Nanobody variants against PTS sugar transporter subunit IIB

The nanobody covered a largely helical surface of the Leuconostoc PTS sugar transporter subunit IIB, where hydrophobic and polar side chains lay among charged ones and neighbouring loops extended the site. All structures and outcomes here were computed, not measured, with each effect judged by comparing predicted interfaces.

Target sequence: MAMGNKKLLLVGDQTPTITRLVSAIKKAATAQEKSYTIVVTSHSHVDEQLRAVQPDIVLLTPQLAYLKAEMQRQTDEFGVPLAVIKLSDYTQMTGANILLTAEQMIIT

Starting nanobody: QLQLVESGGGLVQAGGSLRLSCTASGSIYSAGWFRQGPGKEREFVAYIKWSGGSTYYADSVKGRFTISRDNAKNTLYLQMNSLKSEDTAVYYCAATEFEDDEDFVWGKGTRVTVSS

The predicted pose of the binder on its target:
């Protein structure tokens, strides 16, 4: 199922690893002729970014999985789905699997 | 319920070595080491798939750190060589019980301090 222009809020540290992850997701989106806007934020600014970006999904990087319950409370307040990126997808930069996870969580 | 206990942290001089251990009370599908330095978010260090032993490392530790496991002892190891001050952090063991688990079980952490 093709999704239109969607907004993805990626929660994680602004590191070279996160930059490569964003690139992998964008490359996969382009290969599938899909348009995604990806915004990266730290976990301490998620509520601000939920308001400003109004994302279609929030993805939490696996190193922040210990915060899942707190992040879920914030995303539930905005009616936005939350998923944690699988560690295997994070380590292997499998952007297509990450997109599949996002699309399965988004209500169309 | 899976429980993880880390040990082996301490104070070490730059250029030195240290080995961390993490003992698990139950079944593991995959496990890894993460760390949280002063004033930083927790970051990925190393990962091992329990079956087959495939390993992955963060760029900052490749060639210096080695993750391994001992099935008989149900224990995960992190061998840290050529330590740098930037490696100073609380190191956390984390594991999943099943392939598609989103919920990690986390240890309480062991502190590593690298002095210059």
């Amino acid at each position: 199922m093709a999704m239109g222009n969607k907004k993805l809020l990626l929660v994680g540290d602004q590191t070279p690893t996160i930059t490569r992850l964003v690139s992998a997701i964008k490359k996969a989106a382009t290969a599938q002729e899909k348009s995604y806007t990806i915004v990266v934020t730290s976990h301490s600014h998620v509520d601000e970014q939920l308001r400003a970006v109004q994302p279609d999904i929030v993805l939490l990087t696996p190193q922040l999985a210990y915060l899942k319950a707190e992040m879920q409370r914030q995303t539930d307040e905005f009616g936005v789905p939350l998923a944690v990126i699988k560690l295997s997808d994070y380590t292997q930069m499998t952007g297509a699997n990450i997109l599949l996870t996002a699309e399965q969580m988004i209500i169309t | 319920q899976l429980q993880l206990v880390e040990s082996g942290g301490g104070l070490v001089q730059a250029g030195g070595s240290l080995r961390l251990s993490c003992t698990a009370s139950g079944s593991i599908y995959s496990a890894g080491w993460f760390r949280q330095g002063p004033g930083k978010e927790r970051e990925f260090v190393a990962y091992i798939k329990w079956s087959g032993g495939s390993t992955y490392y963060a760029d900052s530790v490749k060639g210096r750190f080695t993750i391994s496991r001992d099935n008989a002892k149900n224990t995960l190891y992190l061998q840290m060589n050529s330590l740098k001050s930037e490696d100073t952090a609380v190191y956390y063991c984390a594991a999943t019980e099943f392939e598609d688990d989103e919920d990690f079980v986390w240890g309480k952490g062991t502190r590593v301090t690298v002095s210059s």

Numbering is sequential along each chain and follows no antibody scheme. One helical stretch of the target presented Pro62, Gln63 and Ala65, with Tyr66 and Lys68 nearby, and another presented Leu87, Ser88, Tyr90, Thr91 and Gln92, just after the loop residue Lys86. Every mutation was in the nanobody, and each step was made from and compared with the reference, the best design up to that point.

The first step, Tyr47Asp at the start of CDR2, was predicted to be unfavorable for binding. The tyrosine had rested against target Leu87 and Thr91, whereas the aspartate variant could not be placed reliably. A short, charged side chain was probably a poor cover for the leucine. Tyr47 stayed.

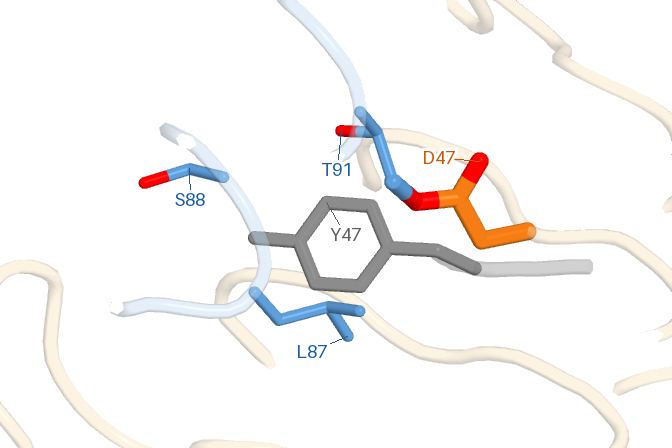
Tyr47Asp is shown beside target Leu87, Ser88 and Thr91, with the old side chain gray, the new one orange and target residues blue. Each close-up shows one of several predicted models, with close polar atoms joined by dashes; the text goes by what most predictions agree on, which may be fewer bonds.

For the Tyr56Arg/Asp100Lys variant, the modelled interface was worse. Tyr56, on the strand leaving CDR2, had touched target Thr91 and hydrogen-bonded to Gln92, while Asp100 in CDR3 had formed a salt bridge with target Lys86. No dependable pose emerged. Facing one lysine with another may have been costly, but the two mutations could not be separated, and neither was kept.

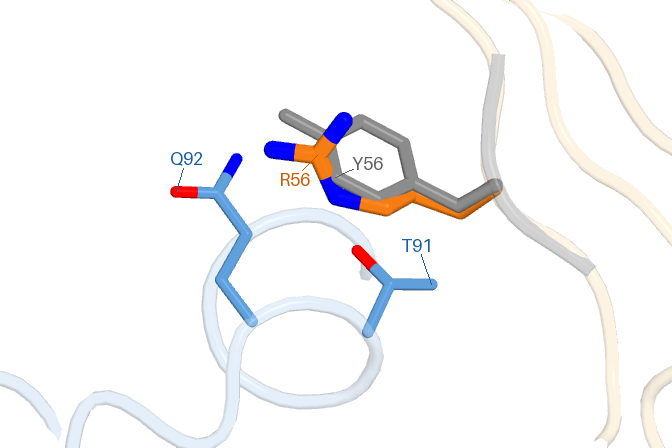
Tyr56Arg is shown near target Thr91 and Gln92, with the variant laid onto the earlier design's pose.

Glu102Thr, in CDR3, strengthened predicted binding to the target. The glutamate's salt bridge with target Lys68 gave way to packing against Val84 and Lys86, and nanobody Phe44 lost contact with target Tyr90. Since nanobody Asp103 also paired with Lys68, the glutamate may have been dispensable, and a compact, neutral residue more useful. This variant became the reference.

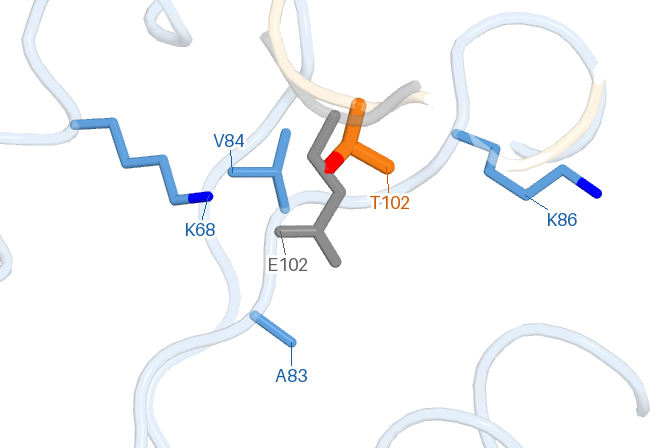
Glu102Thr is shown with target Lys68, Ala83, Val84 and Lys86.

Tyr56Ile seemed to hurt modelled binding badly. The tyrosine had lain against target Thr91 and Gln92, hydrogen-bonding to the latter, and with isoleucine the placement of the nanobody became uncertain. Isoleucine branches close to the backbone and has neither the reach nor the polar tip of tyrosine, which may explain the loss. It was dropped.

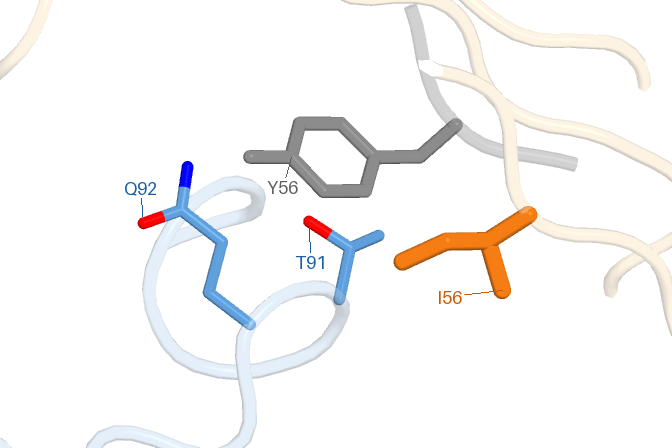
Tyr56Ile is shown beside target Thr91 and Gln92.

The Tyr47Ile/Phe104Met variant was predicted to bind far less strongly than the reference. Tyr47 had met target Leu87, and Phe104, late in CDR3, had covered Pro62, Ala65 and that same leucine. With both rings replaced there was no trustworthy pose. Packing around Leu87 may have suffered, though neither mutation could be blamed alone, and the reference stood.

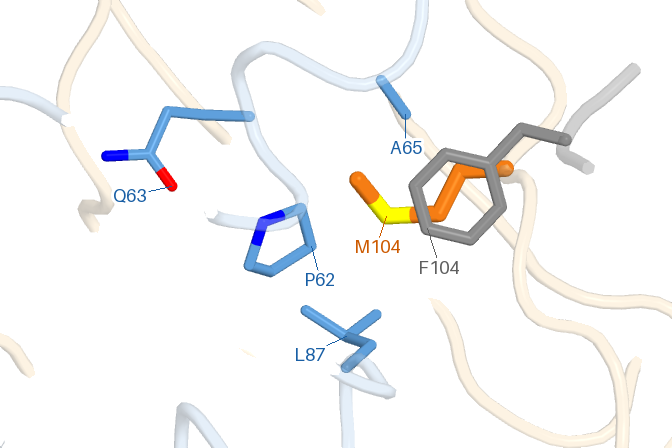
Phe104Met is shown with target Pro62, Gln63, Ala65 and Leu87.

Phe104Leu was computed to be favorable for binding. Leucine kept the contacts with target Pro62 and Leu87 and let go of Ala65. Elsewhere, nanobody Phe44 regained target Tyr90 and nanobody Tyr47 regained Thr91, although Tyr56 lost its hydrogen bond to target Gln92 and Thr102 its contact with target Val84. A smaller hydrophobic residue perhaps let the rest of this face settle more closely. Leu104 was carried forward with Thr102.

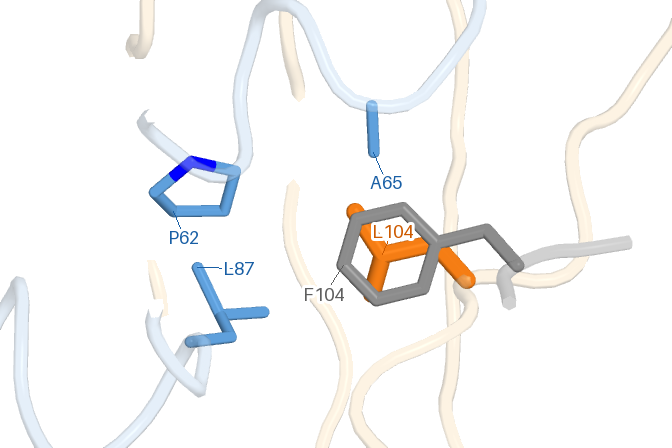
Phe104Leu is shown with target Pro62, Ala65 and Leu87.

With Asp103Gln, next door in CDR3, the predicted interface was worse. The salt bridge to target Lys68 was exchanged for packing against Ala65 and a hydrogen bond to its backbone. Nanobody Thr102 recovered target Val84, but framework residue Glu41 lost its hold on target His43 and Leu64. The new neutral contacts apparently did not make up for those losses, and Asp103 was retained.

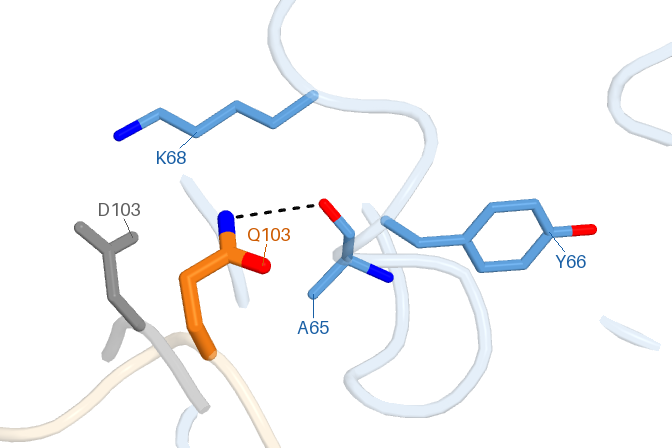
Asp103Gln is shown with target Ala65, Tyr66 and Lys68.

Tyr56Glu greatly weakened computed binding to the target. Glutamate touched target Thr91 just as tyrosine had, so the contacts did not account for the fall. Losing the ring or partly burying a carboxylate without a partner were both possible causes. The reference was unchanged.

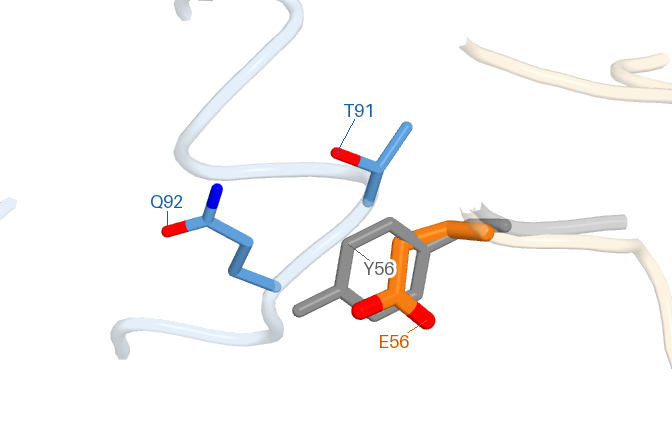
Tyr56Glu is shown beside target Thr91 and Gln92.

Thr102Leu appeared to hurt predicted binding. Both residues lay against target Lys86, leaving no change of partner to explain the result. Since threonine had now outranked both glutamate and leucine, this position might simply favor a small side chain. Thr102 stayed.

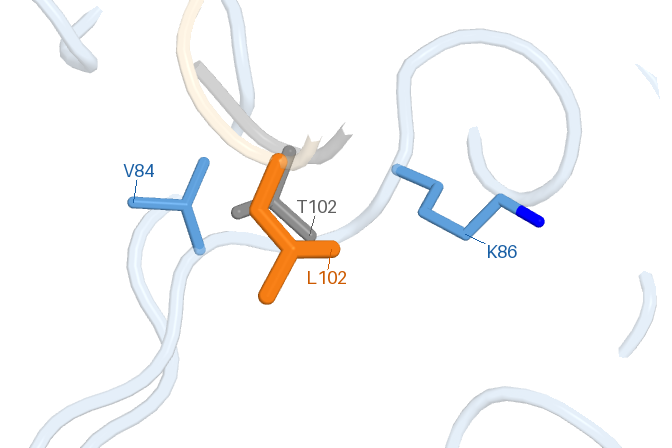
Thr102Leu is shown with target Val84 and Lys86.

The Ser30Arg/Tyr56Glu variant was expected to bind far less strongly than the reference. Ser30, in CDR1, had only grazed target Leu87, and Tyr56 had rested on Thr91; the variant gave no reliable arrangement to compare. Tyr56Glu had already been very damaging alone, so this step said little about the arginine. Both mutations were discarded.

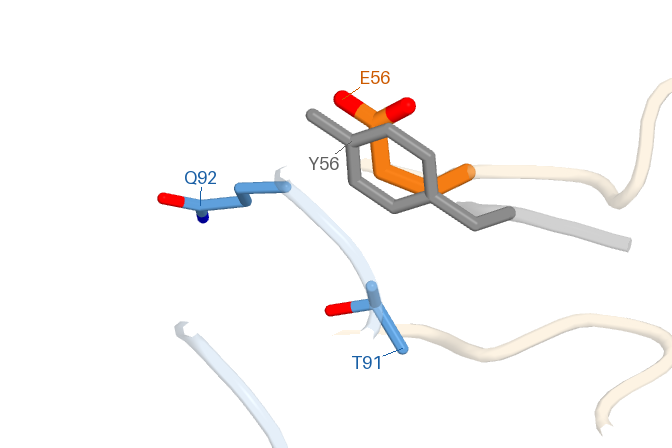
Tyr56Glu, from the Ser30Arg/Tyr56Glu variant, is shown near target Thr91 and Gln92.

Ser30Glu/Tyr56Lys was favorable for predicted binding. Where serine had brushed target Leu87, Glu30 hydrogen-bonded to the backbone of Ser88, and Lys56 preserved the contact with Thr91. Nanobody Glu99 also gained a backbone hydrogen bond with target Lys86, while Glu41 parted from target Leu64. A carboxylate can suit the exposed amides at the start of a helix, and lysine can pack with its long stem while keeping its charge in water. Either might have helped, but neither mutation was tested alone. The pair entered the reference together.

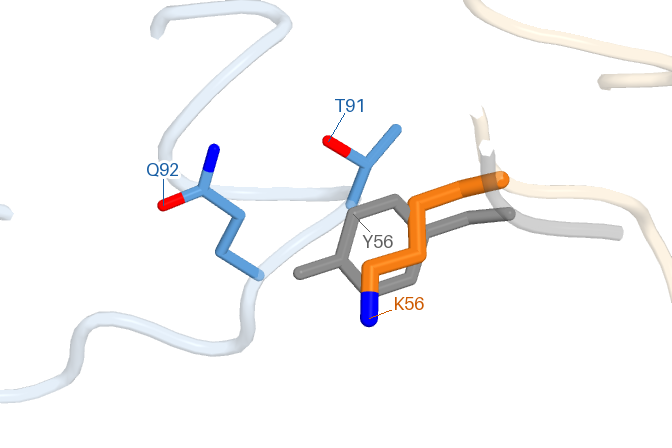
Tyr56Lys is shown beside target Thr91 and Gln92.

For the Asp103Tyr/Leu104Tyr variant, the computed interface was far worse. Tyr103 gave up the salt bridge to target Lys68 and found no lasting partner. At position 104, leucine's contact with target Pro62 was replaced by tyrosine packing against Leu87 and hydrogen-bonding to its backbone. The lost charge pair was a plausible cause, though the added bulk could also have mattered. Neither mutation was kept.

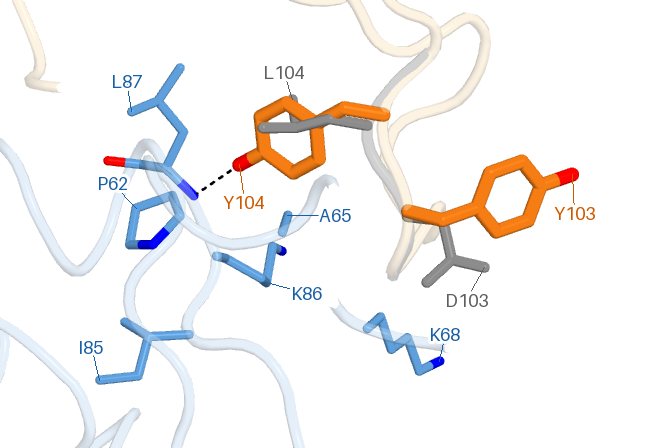
Asp103Tyr and Leu104Tyr are shown with target Pro62, Ala65, Lys68, Ile85, Lys86 and Leu87.

Tyr47Trp left predicted binding to the target essentially unchanged. Tryptophan covered target Leu87, Ser88 and Thr91, as tyrosine did in the reference, suggesting that either broad aromatic face would serve. Nanobody Glu41 also no longer sat near the like charge of target Asp13, without any clear net benefit. The reference kept Tyr47.

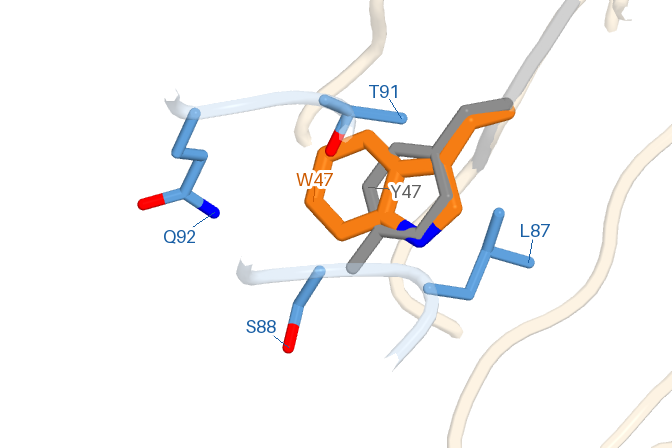
Tyr47Trp is shown with target Leu87, Ser88, Thr91 and Gln92.

Leu104Asp seemed to hurt modelled binding severely. Leucine had sat against target Pro62, whereas aspartate only skimmed Pro62 and Leu87. Nanobody Trp106 also came away from target Tyr66, although nanobody Arg42 picked up Gln63. A carboxylate on this nonpolar patch would probably pay to shed its water and get little packing in return. Leu104 remained.

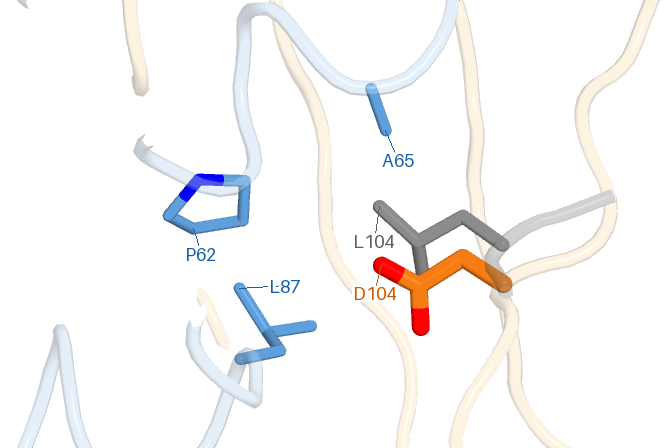
Leu104Asp is shown with target Pro62, Ala65 and Leu87.

The Ala31Lys/Tyr47Arg variant was predicted to bind much less strongly than the reference. Ala31, in CDR1, had made only glancing contact with target Leu87, while Tyr47 had spanned Leu87, Ser88 and Thr91. The variant's pose was too uncertain to interpret. Long cations near that leucine and target Lys86 may have been unwelcome, but their separate effects were unknown, and the pair was dropped.

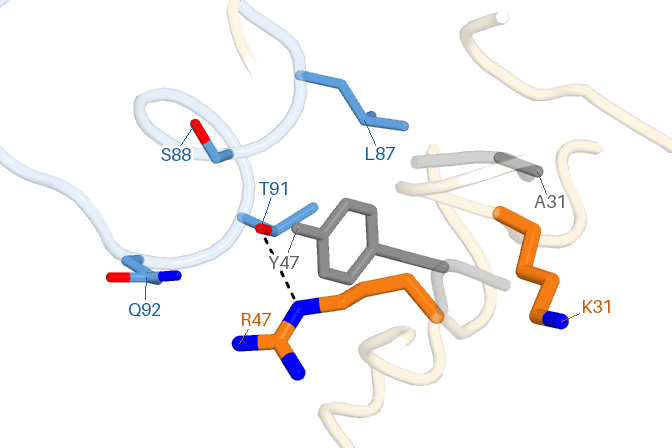
Ala31Lys and Tyr47Arg are shown with target Leu87, Ser88, Thr91 and Gln92.

Asp103Tyr on its own was strongly unfavorable for computed binding. The salt bridge to target Lys68 disappeared, the ring lay against Ala65 and Tyr66, and the nanobody shifted. Its Glu41 left target His43 for a hydrogen bond to the backbone of Gln14, and its Arg42 lost Tyr66. Thus this mutation could cause a large loss without Leu104Tyr. Together with Asp103Gln, it suggested that the charge pair helped hold the nanobody in register, and Asp103 stayed.

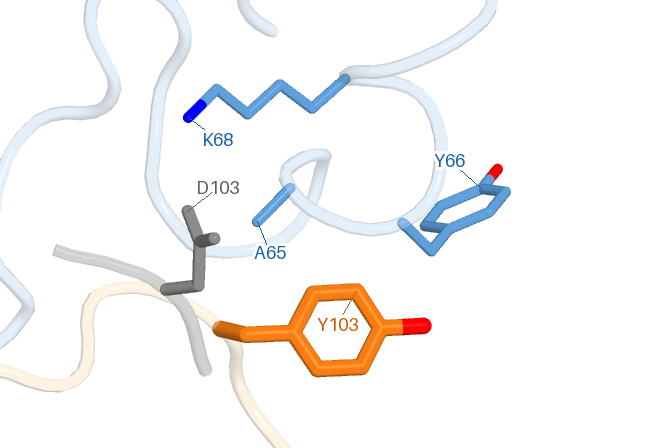
Asp103Tyr is shown with target Ala65, Tyr66 and Lys68.

The best design overall was Ser30Glu/Tyr56Lys/Glu102Thr/Phe104Leu. It ranked far above the starting nanobody, and its interface was predicted with confidence.

Final nanobody: QLQLVESGGGLVQAGGSLRLSCTASGSIYEAGWFRQGPGKEREFVAYIKWSGGSTKYADSVKGRFTISRDNAKNTLYLQMNSLKSEDTAVYYCAATEFEDDTDLVWGKGTRVTVSS

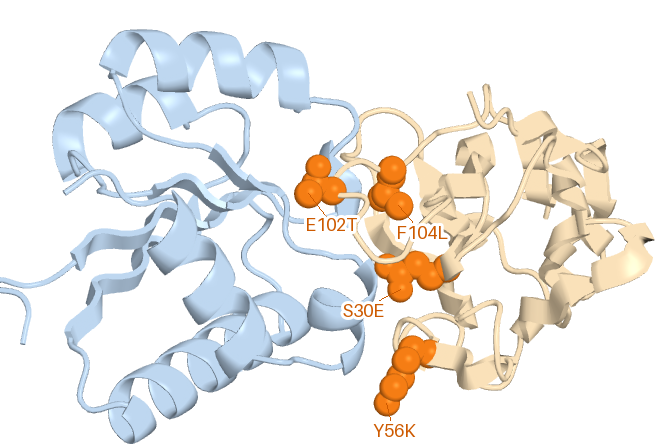
The whole final complex is shown with the target pale blue, the nanobody pale orange and the side chains that differ from the start as orange spheres.

Taken together, the predictions favored a binder that laid aromatic side chains over the target helix bearing Leu87 and Thr91. Nanobody Phe44 and Tyr47 supplied that cover, with tryptophan about as good at 47. In CDR3 they favored an aspartate at 103 to pair with target Lys68, a small threonine at 102 over glutamate or leucine, and a medium-sized hydrophobic residue, leucine, at 104 against target Pro62. Nanobody Glu30 and Lys56 were favored as a pair, reaching the target's Ser88 backbone and Thr91. The remaining contacts came from nanobody positions that, like Phe44, were never varied: Phe34 with target Gln63, Glu41 with His43, Arg42 and Trp106 with Tyr66, Asp59 with Arg20, and Glu99 with Lys86.

The predictions argued against aspartate at nanobody positions 47 and 104, isoleucine or glutamate at 56, and trading the charge at 103 for glutamine or tyrosine. On the whole they favored keeping the target's nonpolar patches covered by well-sized aromatic or aliphatic residues, with acidic groups placed where a lysine or a backbone amide could receive them.